# Shaping a minibinder against ATP synthase subunit delta

The starting design is a 65-residue helical minibinder that lies across a helical surface of ATP synthase subunit delta from Clostridium sp. All structures and effects described here come from computation, with no experimental measurement behind them.

Target sequence: MPMEALREAAELVHTEPKLMQALADPEIYIEEKYAVIDRLFPEQTRNFIKLLCRQSEIQELDGITEAYQQYLDAHRRVLKATIYYVTPPDEKQLAGIEAFLKRQYQAEQVELRQVQNRDLIGGFVLEAEGQEYDWSLRGRLNNLTNELSRR

Starting binder: MESKSERKERINFIVQLLYLFNKLNDSGSDISSDEKLDIAQTLFKLYLNGKLDPKSLEKIIDKLA

In silico complex, binder last:
Amino acid sequence: MPMEALREAAELVHTEPKLMQALADPEIYIEEKYAVIDRLFPEQTRNFIKLLCRQSEIQELDGITEAYQQYLDAHRRVLKATIYYVTPPDEKQLAGIEAFLKRQYQAEQVELRQVQNRDLIGGFVLEAEGQEYDWSLRGRLNNLTNELSRR
Amino acid sequence: MESKSERKERINFIVQLLYLFNKLNDSGSDISSDEKLDIAQTLFKLYLNGKLDPKSLEKIIDKLA
Repeated sequence: MPMEALREAAELVHTEPKLMQALADPEIYIEEKYAVIDRLFPEQTRNFIKLLCRQSEIQELDGITEAYQQYLDAHRRVLKATIYYVTPPDEKQLAGIEAFLKRQYQAEQVELRQVQNRDLIGGFVLEAEGQEYDWSLRGRLNNLTNELSRR
Repeated sequence: MESKSERKERINFIVQLLYLFNKLNDSGSDISSDEKLDIAQTLFKLYLNGKLDPKSLEKIIDKLA
């Protein structure tokens, strides 16, 4: 369920006090509440709204929506990263870089800033979370030299 | 009468349930919408009966990440 759909549901009950009153009323049959939910709420939210009504928690929807955003921010990482290049990466290279970053940092989304750096010999340098991934030719030569020195 | 602290804990548990079910959707599981609702109700009843707390649910959520 997208956060946008949940916010839409919360705004609906906030702007329609009679709707909240009906959904929170224990004297209204749950099947009637389900019919109203199926007619008025975004499809992706309907089962969650039904759960809240069934458990008498619908009056907490605004608080739940705000707390869920805070919870998502704590558990999801929108990873901000910068790629340095001589030649701009193509779409296939960008997709691979984003897939790598999502796996490496367990991020859900990546905001990738592209910066040209003509001082690179070739390839890419990727910077994220204070870490540098040097896939440039210079970086590959340095890694080989370091491996030989450690032996 | 529920304190402000107890209300906040209850809301946090509901938020954890919501996150858990979005994670189940993303994992490509074959759990139906009705089954998700039944699981959520069961977990919430365990919480209300003092048999499941937010810390324990968080550990379950972390194992699914």

The binder's first helix supplies most of the interface. Its R7 and R10 meet an acidic patch formed by target E57 and E60, while I14, V15 and L18 cover a hydrophobic surface around target F48, I64 and Y68. The second helix runs along target N47, L51, R54 and Q55, and the third reaches target Y71 and H75.

Each mutant is built on, and compared with, the best binder so far, called the template. Its mutations carry forward only if it becomes the new template.

## The edges and middle of the interface

S33H+E58I gives a predicted loss. On the second helix, histidine keeps serine's hydrogen bond to target N47. On the third, isoleucine gives up glutamate's hydrogen bonds to target Y71 and H75. Those missing bonds may matter, but neither mutation is tested alone.

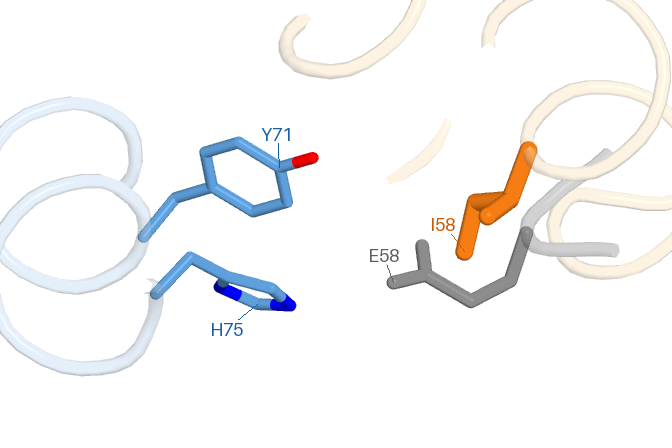
E58I beside target Y71 and H75, with the old side chain gray, the new one orange and target residues blue. Only one of the repeated predictions is pictured each time, with dashes for its possible hydrogen bonds; the text counts only contacts that most of the models share.

V15A brings a predicted gain and becomes the template. Midway along the first helix, valine touches target I64, A67, Y68 and Y71, whereas alanine reaches only A67 and Y68. Binder I11 also picks up target G63, suggesting that a smaller side chain lets the helix settle more comfortably.

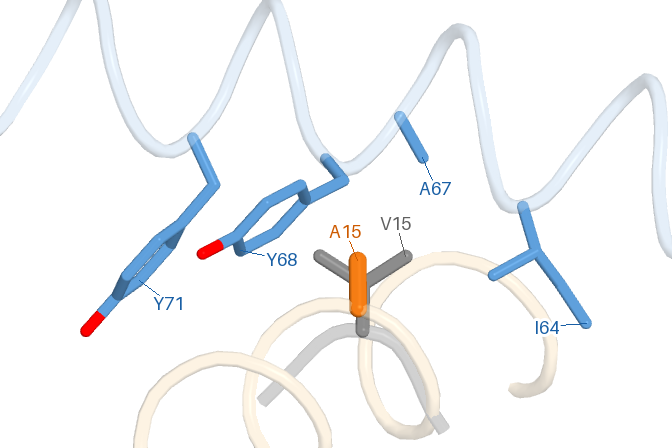
V15A among target I64, A67, Y68 and Y71.

## Around the acidic patch

A large predicted loss follows from R10L+F44L. Leucine at position 10 still touches target E57 but cannot form arginine's salt bridges to E57 and E60. On the second helix, L44 keeps target Q55 and loses E57. Removing a complementary charge is a plausible cause, although the missing ring may contribute.

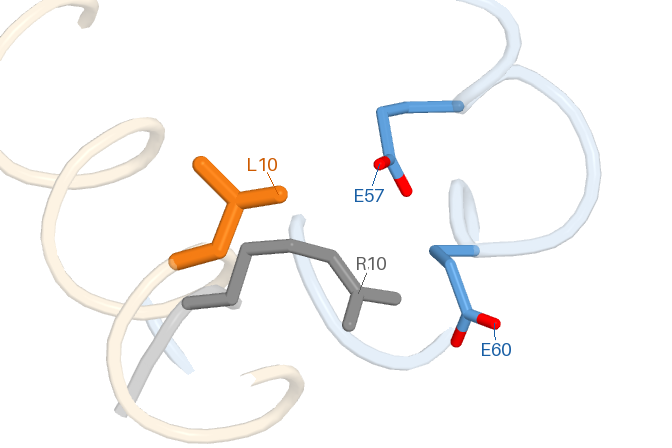
R10L opposite target E57 and E60.

F44H leaves the prediction essentially unchanged. Histidine preserves the ring's contacts with target Q55 and E57 and adds hydrogen bonds to both. Such bonds often just replace bonds to water, which may explain why they bring no advantage.

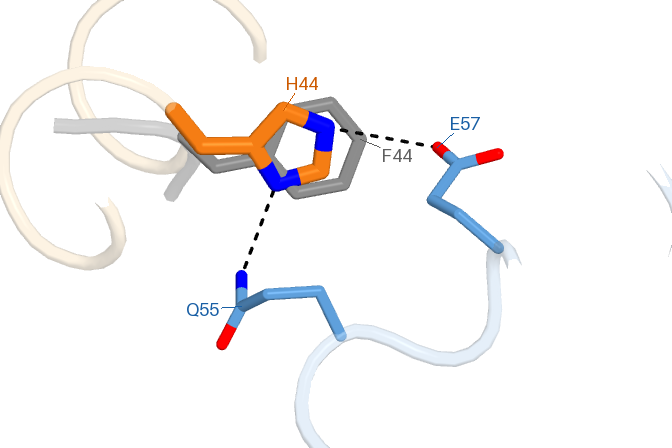
F44H next to target Q55 and E57.

With I14V+E58A, the predicted loss is large. The shorter valine retains target F48 and I64 but no longer reaches E57, and A58 abandons the hydrogen bonds to target Y71 and H75. Separate parts of the interface are trimmed together, so their shares in the loss are unknown.

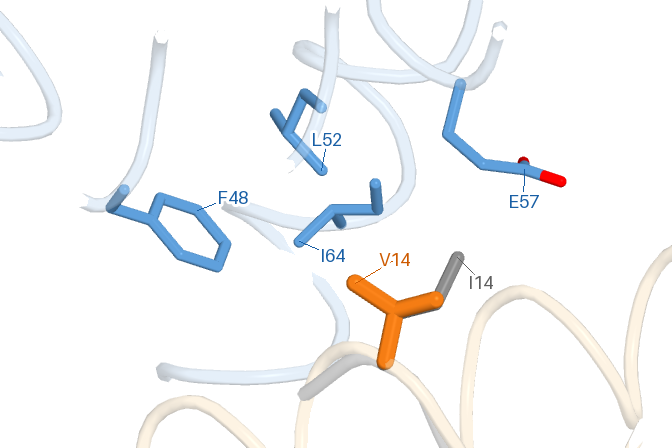
I14V with target F48, L52, E57 and I64.

## The target's N-terminus and aromatic surface

N22L produces a predicted loss. Near the end of the first helix, asparagine hydrogen-bonds to target Y68 and the backbone of target M1, while leucine only grazes them. A polar side chain appears to suit this spot, and a new bond from binder Y19 to target H75 does not compensate.

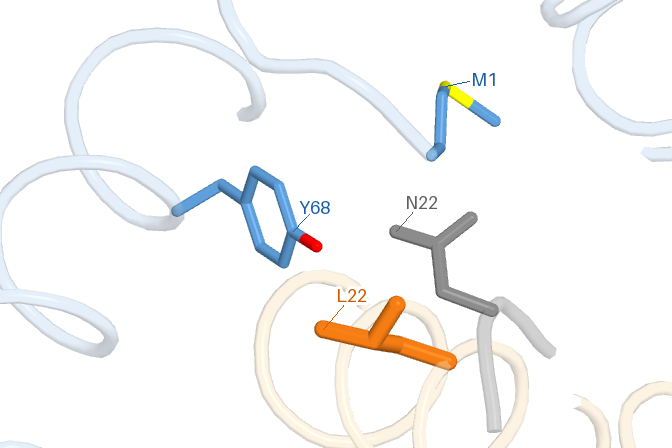
N22L near target M1 and Y68.

For L18F, no appreciable change is predicted. Phenylalanine keeps target F48 and Y68 and trades M1 for P2 and L6. Binder N22 meanwhile loses its bond to the target M1 backbone, perhaps offsetting the ring's wider reach.

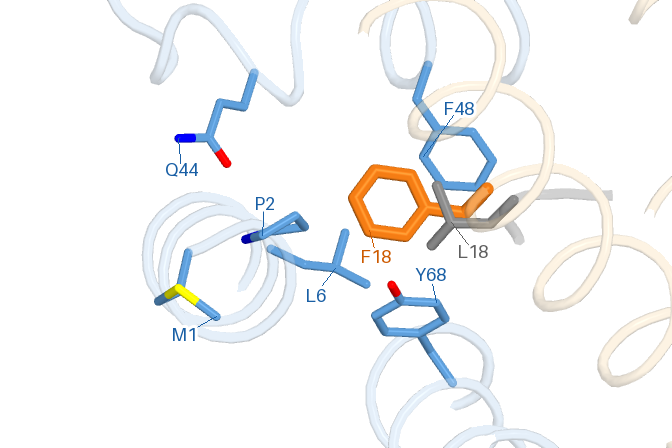
L18F among target M1, P2, L6, F48 and Y68.

L18Y+F21K also comes out level with the template. Tyrosine reaches target P2 and L6 and hydrogen-bonds to the P2 backbone. Lysine replaces a contact to target N47 with one to F48 and a bond to the Q44 backbone. Binder N22, however, loses its bonds to target M1 and Y68, so the exchanges may cancel.

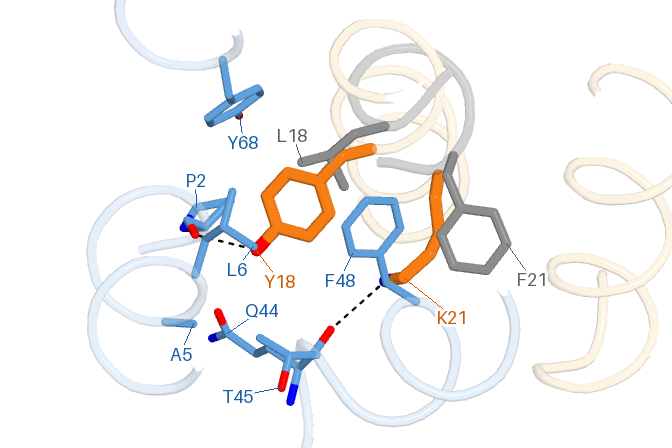
L18Y+F21K with target P2, L6, Q44, F48 and Y68.

I14F+Y19F results in a predicted loss. F14 adds target L52 to isoleucine's contacts, while F19 stays against target Y68, Y71 and L72 but lacks the hydroxyl that bonds to target E108. Either crowding at position 14 or the missing bond could be responsible.

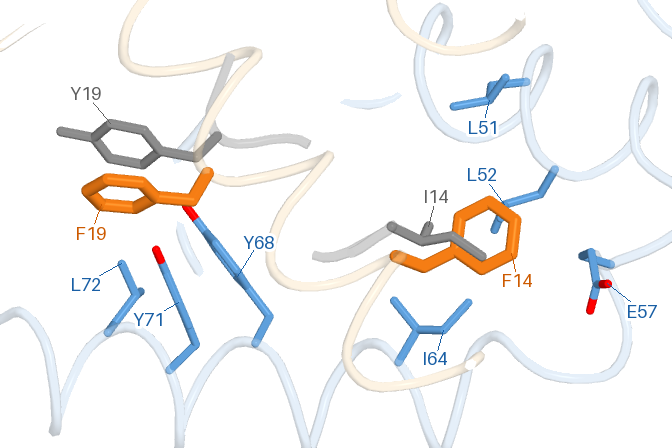
I14F+Y19F alongside target L52, E57, I64, Y68, Y71 and L72.

L18F+Y19E yields a predicted gain, and both mutations join V15A in the template. F18 leaves target M1 and nestles among P2, L6, T45, F48 and Y68. E19 gives up target L72 and E108 but hydrogen-bonds to Y68, and binder L17 and F21 now meet target L51. Since L18F alone is neutral, the gain appears to need Y19E, either by itself or together with the ring.

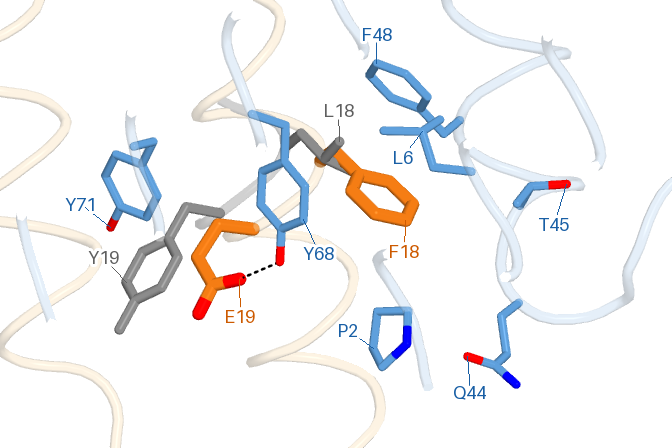
L18F+Y19E with target P2, L6, T45, F48, Y68 and Y71.

## The second helix and the flanks

Q16L+L37I makes a predicted gain and is carried into the template. L16 touches target Y71 as glutamine does, but with a wholly nonpolar side chain. I37 keeps target K50 and R54 while exchanging L51 for N47. Nearby, binder A40 meets target L51, and binder S33 and Q41 gain hydrogen bonds to target N47 and Q55, respectively. The second helix may sit better, though neither mutation can be credited separately.

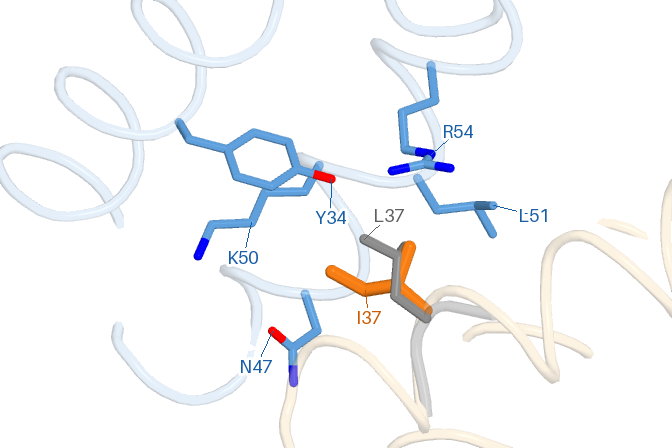
L37I beside target N47, K50, L51 and R54.

The prediction holds steady for F44M+K45R. Methionine keeps target Q55 but loses E57, and R45 lacks even lysine's glancing contact with Q55. The salt bridge from binder D38 to target R54 also disappears. The contacts do not explain why this costs so little.

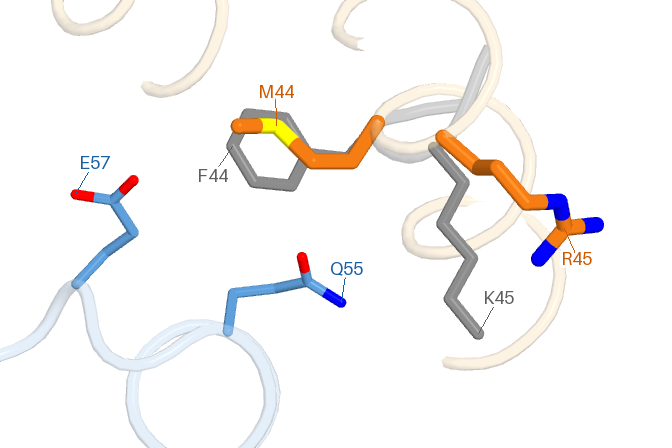
F44M+K45R near target Q55 and E57.

I11V+E58M is predicted to be neutral. On the first helix, valine covers target E60, G63 and I64 just as isoleucine does. In this template binder E58 only brushes target H75, so a methionine with no lasting contact probably sacrifices little.

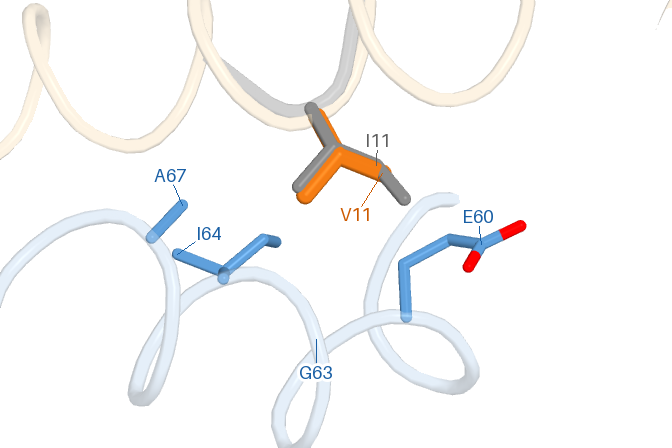
I11V against target E60, G63, I64 and A67.

Neither gain nor loss is predicted for F18M+Q41E. Methionine holds target F48 and Y68 but lets go of P2, L6 and T45. E41 forms a salt bridge with target R54 as binder D38 loses its own, so the charge pairing seems simply to move along the helix.

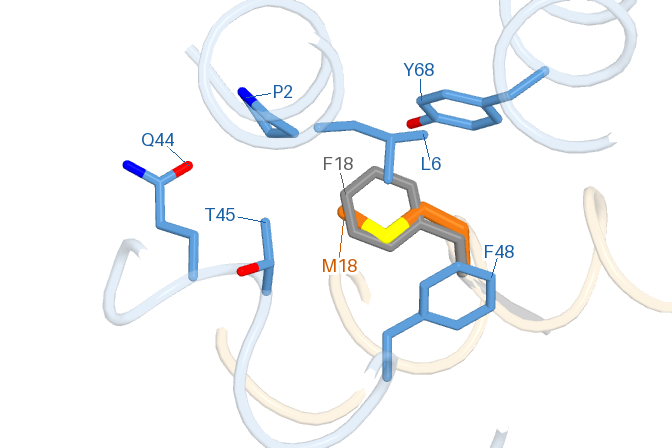
F18M among target P2, L6, T45, F48 and Y68.

## The inner face of the first helix

R10M+I14G leads to a predicted loss. Methionine lies against target E57 and E60 without arginine's salt bridges, and glycine scarcely reaches target F48 and I64, which isoleucine covers. Charge pairing and hydrophobic contact decline together, and glycine may also destabilize the helix.

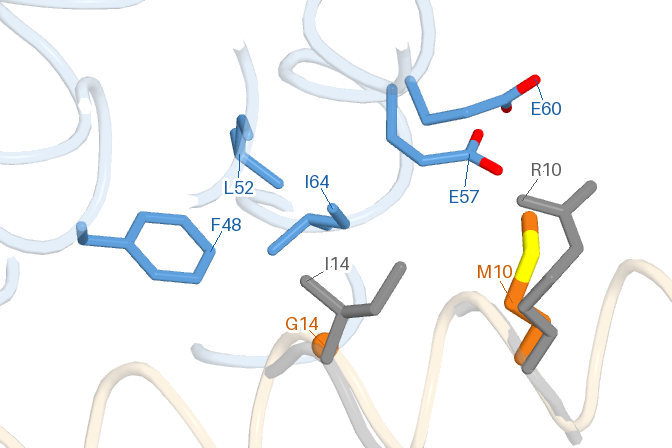
R10M+I14G with target F48, E57, E60 and I64.

A15D+D38A causes a large predicted loss. In the template, A15 rests against target A67 and Y68, and D38 pairs with target R54. The mutant cannot be placed reliably on the target, so its contacts are unknown. Burying a charge at position 15 is the likelier problem, since other mutants lose the D38 salt bridge without penalty.

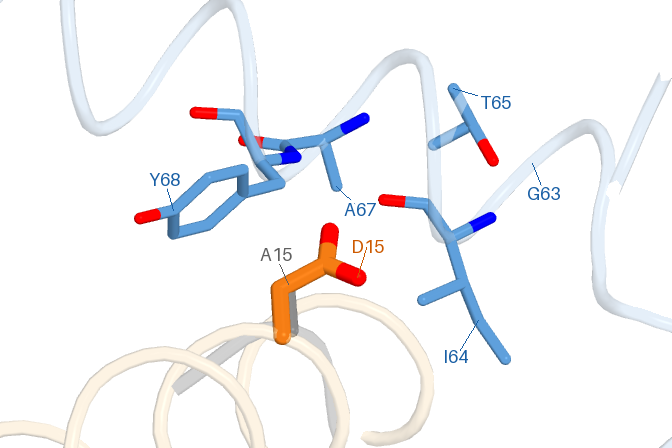
A15D laid onto the template's pose, near target I64, A67 and Y68.

## The whole interface

The best design overall is V15A+Q16L+L18F+Y19E+L37I. It shows a large predicted gain over the starting binder, and its interface is modelled with confidence.

Final binder: MESKSERKERINFIALLFELFNKLNDSGSDISSDEKIDIAQTLFKLYLNGKLDPKSLEKIIDKLA

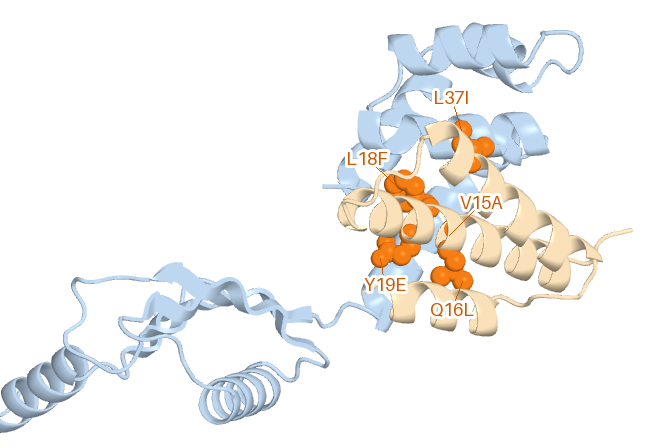
The final complex, with the target pale blue, the binder pale orange and side chains that differ from the start as orange spheres.

The predictions favor a binder anchored by its first helix: arginine at position 10 facing target E57 and E60, isoleucine at 14 against target F48 and I64, and a small alanine at 15 beside target A67 and Y68. Position 18 accepts several bulky, largely hydrophobic side chains. Around it, binder E19 and N22 offer hydrogen bonds to target Y68, with E19 tested only alongside F18.

Binder L16 and I37 are favored as a pair, meeting target Y71 and the stretch from target N47 to R54, respectively. There is more freedom at binder positions 11, 41 and 44, where added hydrogen bonds or modest changes in shape need not improve anything.

The predictions argue against replacing N22 with leucine. On the less direct evidence of paired mutations, they also argue against removing the charge at 10, shrinking or enlarging the side chain at 14, putting a charge at 15, and stripping E58 of hydrogen bonds where it makes them.